The target is a condensation domain-containing protein from Streptomyces: MFGGLGALPRPGDFGEPDVRYLPLPLGDAVRIRENMAGERKWRFGARPVIRALTYGVRPPDTDGLLTMHVSWTEPVVDEPLEQIVDRIAATLSL

Starting antibody Fv (heavy chain H:, light chain L:, each numbered sequentially): VH: EVQLQQSGAELVKPGASVKLSCTASGFTDNLYTAHWVKQRPEQGLEWIGRIFAAAGAVKYDPKFQGKATITADTSSNSAYLQLSSLTSEDTAVYYCSRWYLSSEDDYWGQGTLVTVSA VL: DIQMTQSPSSLSASLGGKVTITCKASQDIFKGLAWYQHKPGKGPRLLIHYASIRAPGIPSRFSGSGSGRDYSFSISNLEPEDIATYYCLQEFSLDTFGGGTKLEIK

Computed backbone of the complex, before any changes:
Amino acid sequence: MFGGLGALPRPGDFGEPDVRYLPLPLGDAVRIRENMAGERKWRFGARPVIRALTYGVRPPDTDGLLTMHVSWTEPVVDEPLEQIVDRIAATLSL
Amino acid sequence: EVQLQQSGAELVKPGASVKLSCTASGFTDNLYTAHWVKQRPEQGLEWIGRIFAAAGAVKYDPKFQGKATITADTSSNSAYLQLSSLTSEDTAVYYCSRWYLSSEDDYWGQGTLVTVSA
Amino acid sequence: DIQMTQSPSSLSASLGGKVTITCKASQDIFKGLAWYQHKPGKGPRLLIHYASIRAPGIPSRFSGSGSGRDYSFSISNLEPEDIATYYCLQEFSLDTFGGGTKLEIK
Repeated sequence: MFGGLGALPRPGDFGEPDVRYLPLPLGDAVRIRENMAGERKWRFGARPVIRALTYGVRPPDTDGLLTMHVSWTEPVVDEPLEQIVDRIAATLSL
Repeated sequence: EVQLQQSGAELVKPGASVKLSCTASGFTDNLYTAHWVKQRPEQGLEWIGRIFAAAGAVKYDPKFQGKATITADTSSNSAYLQLSSLTSEDTAVYYCSRWYLSSEDDYWGQGTLVTVSA
Repeated sequence: DIQMTQSPSSLSASLGGKVTITCKASQDIFKGLAWYQHKPGKGPRLLIHYASIRAPGIPSRFSGSGSGRDYSFSISNLEPEDIATYYCLQEFSLDTFGGGTKLEIK
């Protein structure tokens, strides 16, 4: 189940996703940090870079998958936003 | 720069317990996994288990269930490995490592030799 | 309970040459595989994670590839400092090291 999240296609210059498997309080999880091409705003313009952080979590004794996906465009917020998302993931409970 | 310092070598008797420590220096947060790894003389690396320090969530290789206990103390920026009911099979170098969630790299300690001898 | 079979257990190669090491998992690990370098008296050093992504500061002569159960790691343009033992580590479900490969340069 987790492997499918990390196998998404990537545009050529955005590099490979950073995929890590880790235990979270809610269950076994995958953390995916990636960059993607966005939609053109103008017919002649470059595609913007979409920055994203995704968590997939599988609670024990279930076949379900909880996902949290956050995306943004401004690189200056990478670090503070990633820290916020990481702390939310660390505190997830049912 | 984060550096991991492990506790000193141990010479212990069979049947005893030992608790090894791994302390990070430098400014760090508690959003990390810490791992313990065993290497017996002339042998390869064996993963023992890991802890997610912020939540205390621990996972072990089945071979080490009941042998190893991994804990973390975020106030002292330390992770611990306790080994119980020591036998000669536990004579090894034990390494700790950490991966901080947003980092592209990890950090490793220098290793701690445990010698179990009658 | 994922088993990792690493081959070969030892290698001898010439300076400037190329070597390739393989790891086979007992099940699909979805590229959850890292490669480590280990020298005596030091802790291991991460070279590659997620099968192919080099860690910071690792030169491009180190490379990894693979998917599913089958993974490869190569070092080109061998240098004297590459004398070490190399390990794969699956990180998909718990963690499991391969048996290691001792590299000698003659």

All structures and outcomes here are computed predictions; nothing has been measured.

## Round 1: Across both chains

A first look at H:A55M + H:W99F + L:H49D predicts much weaker binding. In the starting design, H:Ala55 rests on target Pro25, while H:Trp99 and L:His49 lie against target Arg20, the histidine adding a hydrogen bond. The variant cannot be placed reliably. Disturbing the rings around the arginine may be costly, but the three effects cannot be separated.

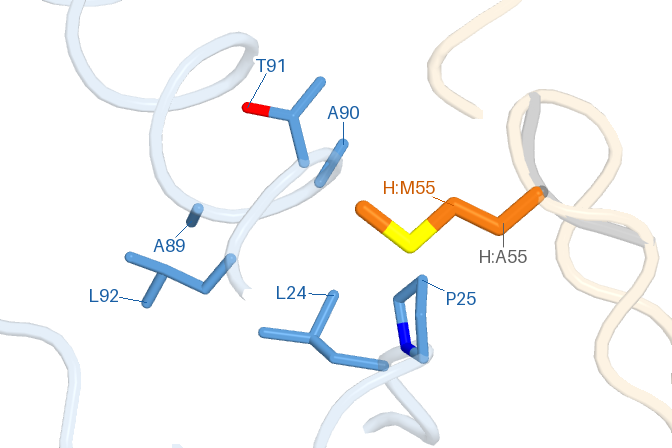
H:A55M overlaid on the earlier pose near target Pro25 and Ala90, with the old side chain gray, the new orange and target residues blue. Here and below, any dashes link polar atoms that lie close in one sampled model; only those that persist from model to model count as bonds in the text.

## Round 2: Two aromatic positions

The binder with H:F52M + L:Y50V is predicted to fall far short of the working design. H:Phe52 covers target Leu24, Pro25 and Ala90, a nonpolar patch suited to a flat ring. L:Tyr50 meets target Val19 and hydrogen-bonds to the Gly6 backbone. With both rings gone, no dependable arrangement emerges, and either substitution could be responsible.

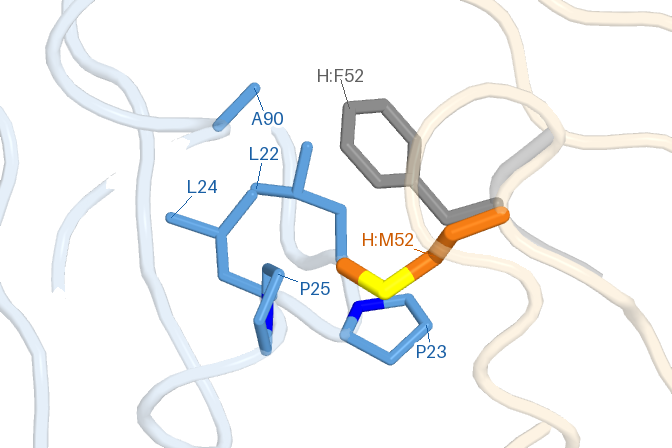
H:F52M superimposed on the earlier pose beside target Leu24, Pro25 and Ala90.

## Round 3: A charge reversal and a leucine

Against the working design, H:D29R + L:Y50L likely loses heavily on predicted binding. H:Asp29 grazes target Arg87, so an arginine here could be repelled, and leucine cannot make L:Tyr50's hydrogen bond. The variant's position is uncertain, and neither explanation is isolated.

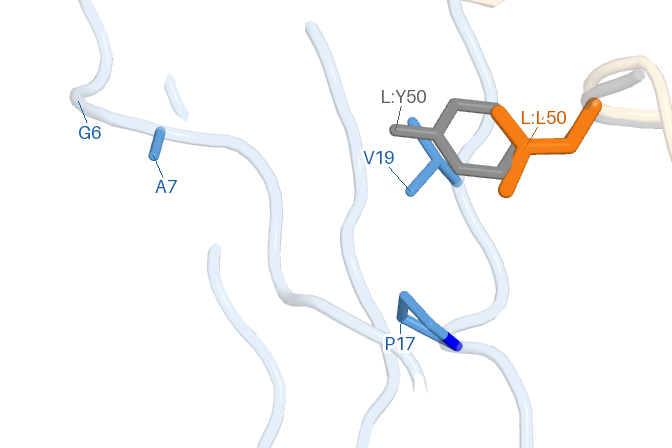
L:Y50L with target Gly6, Pro17 and Val19.

## Round 4: An acid in CDR-H1

If H:L31D were made, binding would be expected to suffer severely. H:Leu31 lies against Asp86 and Arg87 on a target helix, whereas the variant has no convincing placement. Charged residues also offer nonpolar carbon surface. Aspartate probably covers less of it and brings a negative charge too near Asp86.

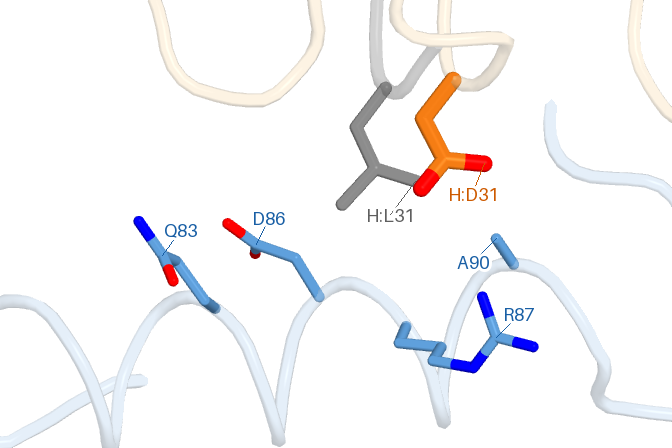
H:L31D beside target Gln83, Asp86 and Arg87.

## Round 5: Along a target strand

A quick assessment of H:S103R + L:G32D + L:Y50L predicts a large drop in binding. H:Ser103 brushes target Asp18 and Arg20, L:Gly32 brushes Tyr21, and L:Tyr50 contacts Val19. The new contacts cannot be trusted. Replacing two small residues with larger, charged ones may crowd this strand.

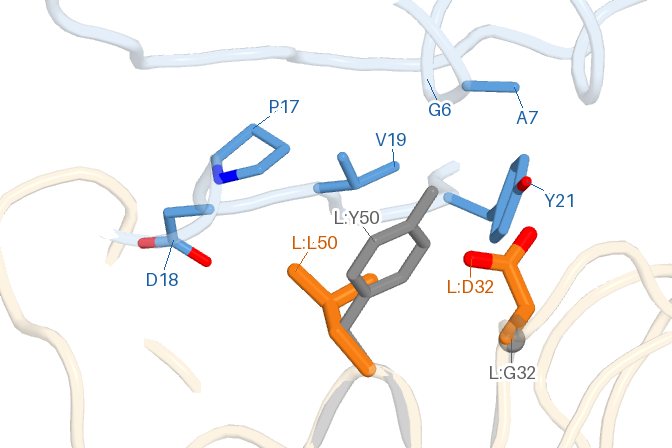
L:Y50L + L:G32D overlaid on the earlier pose near target Val19 and Tyr21.

## Round 6: All three heavy-chain loops

The binder with H:N30Y + H:A55T + H:L101A is modelled as greatly underperforming the working design. H:Asn30 hydrogen-bonds to target Arg87, and H:Ala55 touches Pro25. H:Leu101 sits among target Leu22, Arg31 and Asp86, with a backbone hydrogen bond to Arg31. Alanine could leave a gap there, although three substitutions and no settled pose leave the cause open.

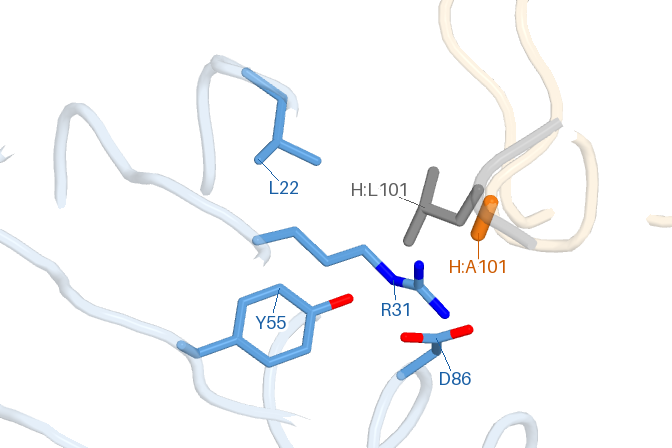
H:L101A placed on the earlier pose among target Leu22, Arg31, Tyr55 and Asp86.

## Round 7: A longer amide

Against the working design, H:N30Q likely ties on computed binding. Asparagine's hydrogen bond to target Arg87 disappears, and glutamine finds no lasting partner, which suggests that this bond contributes little. The substitution is not kept.

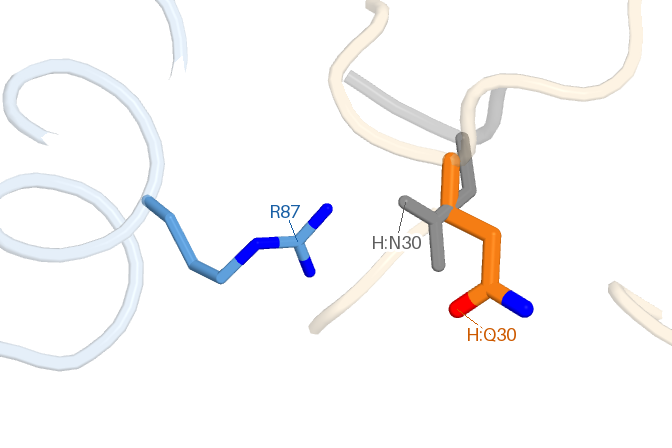
H:N30Q beside target Arg87.

## Round 8: Arginine in CDR-H3

If H:L101R were made, predicted binding would be badly compromised. Leucine's contacts with target Leu22, Arg31 and Asp86 give way to an unresolved interface. Arginine might seem a partner for Asp86, but it is longer than leucine and probably meets repulsion from Arg31.

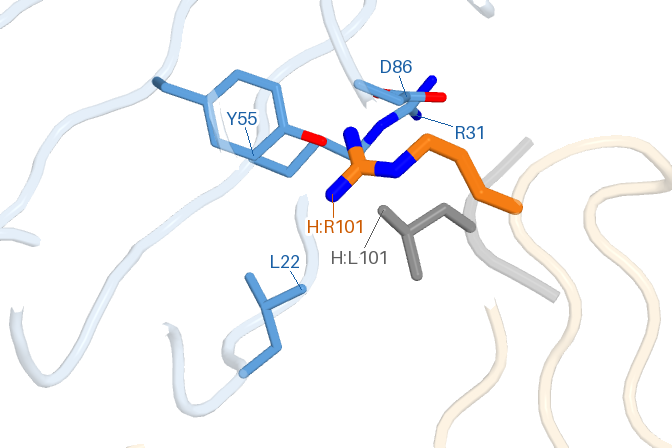
H:L101R overlaid on the earlier pose with target Leu22, Arg31 and Asp86.

## Round 9: A larger ring and an isomer

At first pass, H:F52W + L:I29L appears to hurt modelled binding greatly. H:Phe52 fits against target Leu24, Pro25 and Ala90, while L:Ile29 only skims Tyr21. The variant has no reliable orientation. Tryptophan may be too bulky for the patch, though the light-chain substitution could also matter.

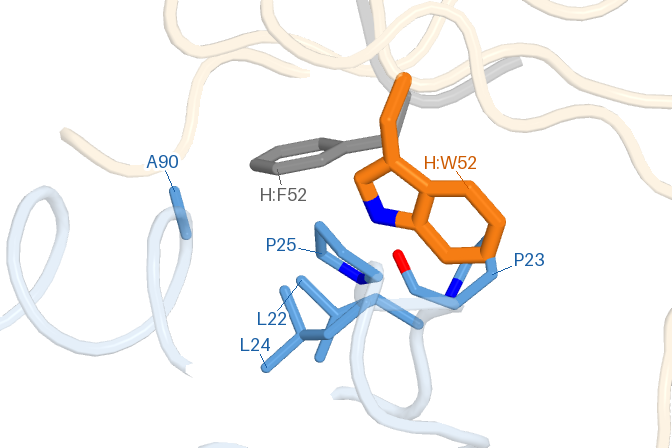
H:F52W superimposed on the earlier pose near target Leu22 through Pro25 and Ala90.

## Round 10: A longer acid

The binder with H:D29E is predicted to roughly match the working design. Aspartate hardly reaches target Arg87, whereas glutamate forms a salt bridge with it. The cost of desolvating and ordering the longer side chain may cancel the gain. The working design is still the starting sequence.

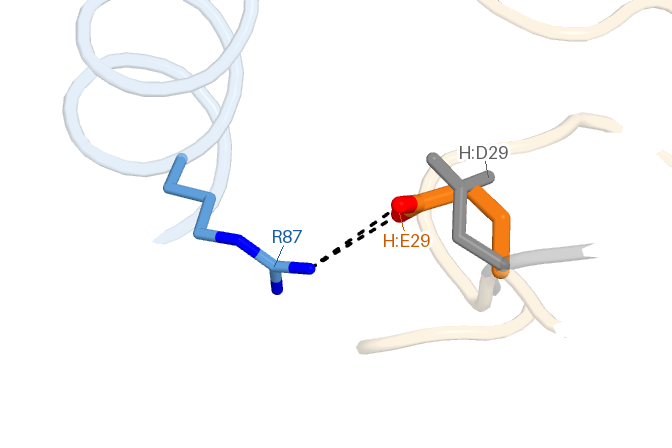
H:D29E next to target Arg87.

## Round 11: Both CDR3 loops

Against the working design, H:E104D + L:F92M likely wins on predicted binding. H:Asp104 retains glutamate's backbone hydrogen bond to target Arg20. L:Phe92 contacts target Phe2 and Tyr21, while the more flexible methionine keeps only Tyr21. These contacts do not explain the gain. Both substitutions enter the working design.

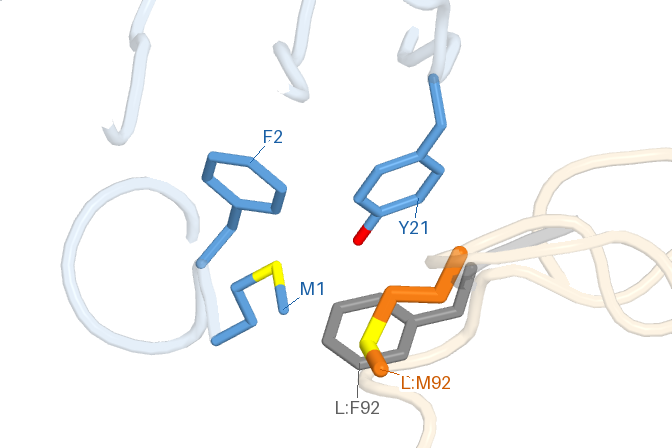
L:F92M with target Met1, Phe2 and Tyr21.

## Round 12: An acid, an amide and a glycine

If H:N30D + L:I53N + L:S93G were made, binding would be expected to improve. H:Asn30 has no persistent contact in the current working design, but aspartate forms a salt bridge with target Arg87. L:Ile53 leans on target Glu16, whereas asparagine only grazes Glu16 and Pro17. Neither L:Ser93 nor its replacement steadily engages the target. The new charge pair is a plausible contributor, though untested alone, and all three substitutions carry forward.

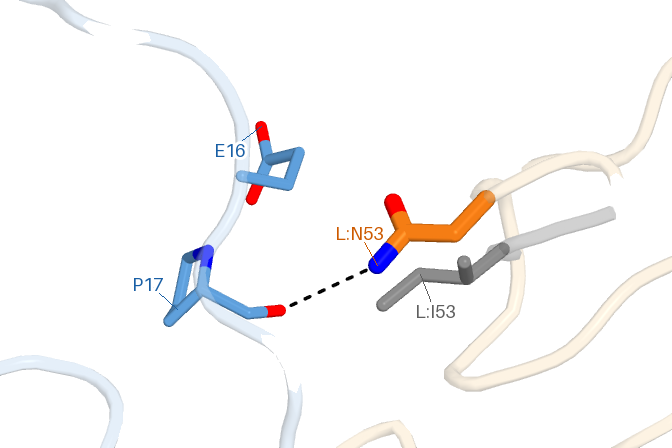
L:I53N beside target Glu16 and Pro17.

## Round 13: Leucine on its own

A quick look at L:Y50L predicts stronger binding. By now L:Tyr50 contacts target Val19 without its original hydrogen bond, and leucine lightly touches Pro17, Asp18 and Val19. These slight contacts do not readily account for the benefit. The losses in rounds 3 and 5 may therefore reflect the accompanying substitutions or the earlier sequence background. L:Y50L is kept.

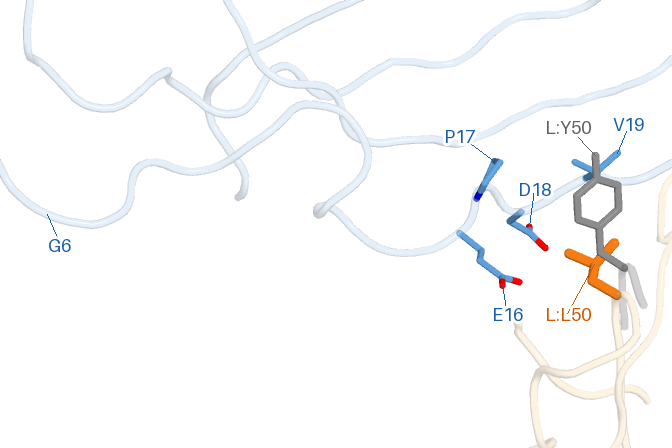
L:Y50L near target Pro17, Asp18 and Val19.

## Round 14: Threonine to isoleucine

The binder with H:T33I is predicted to bind less well than the working design. H:Thr33 just reaches target Leu22, and isoleucine presses against it. However, H:Leu101 loses its own contact with Leu22, and H:Lys59 loses its contact with target Pro23. The added bulk seems to displace useful packing nearby, so threonine stays.

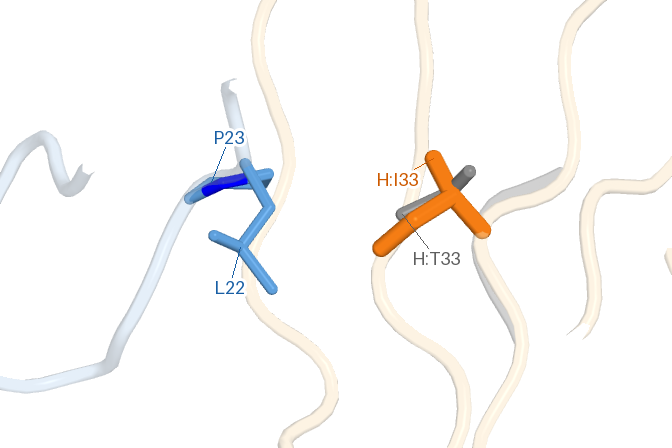
H:T33I with target Leu22 and Pro23.

## Round 15: An acid in CDR-L1

Against the working design, L:F30D is a likely tie in modelled binding. L:Phe30 no longer holds a steady contact at this stage, while aspartate hydrogen-bonds to the backbone of target Gly4. That bond may simply replace one to water. The substitution is not adopted.

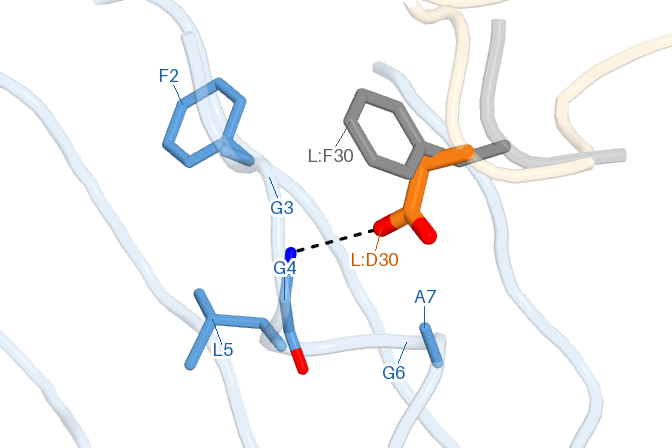
L:F30D alongside target Phe2 through Ala7.

## What the predictions favor

The best design comes from round 13 and is predicted to bind far better than the start. It carries H:N30D + H:E104D + L:Y50L + L:I53N + L:F92M + L:S93G.

Its sequence is: VH: EVQLQQSGAELVKPGASVKLSCTASGFTDDLYTAHWVKQRPEQGLEWIGRIFAAAGAVKYDPKFQGKATITADTSSNSAYLQLSSLTSEDTAVYYCSRWYLSSDDDYWGQGTLVTVSA VL: DIQMTQSPSSLSASLGGKVTITCKASQDIFKGLAWYQHKPGKGPRLLIHLASNRAPGIPSRFSGSGSGRDYSFSISNLEPEDIATYYCLQEMGLDTFGGGTKLEIK

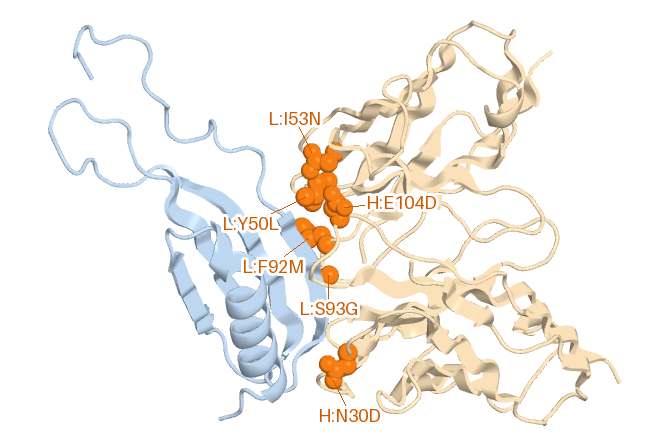
The final complex, with the target pale blue, the binder pale orange and side chains that differ from the start as orange spheres.

The predictions favor an interface carried mainly by the heavy chain. On the target helix, this means an acid, H:Asp30, paired with Arg87, and nonpolar H:Leu31 against Gln83, Asp86 and Arg87. H:Leu101 fills the space among target Leu22, Arg31 and Asp86.

The target stretch from Tyr21 to Pro25 takes the ring of H:Phe52, the small side chains of H:Ala55 and H:Ala57, and packing from H:Arg50 and L:Met92. Nearby, H:Lys59 supplies a positive charge for target Asp28. Target Arg20 lies against aromatic H:Trp99 and hydrogen-bonds to the backbones of H:Tyr100 and H:Ser103. In this setting, L:Leu50 is preferred to tyrosine.

The clearest things to avoid are the charged replacements H:L31D and H:L101R, followed by extra bulk at H:Thr33. Keeping H:Phe52 also looks prudent, although its replacements are tested only in combination. An added salt bridge or hydrogen bond is not by itself enough to improve predicted binding.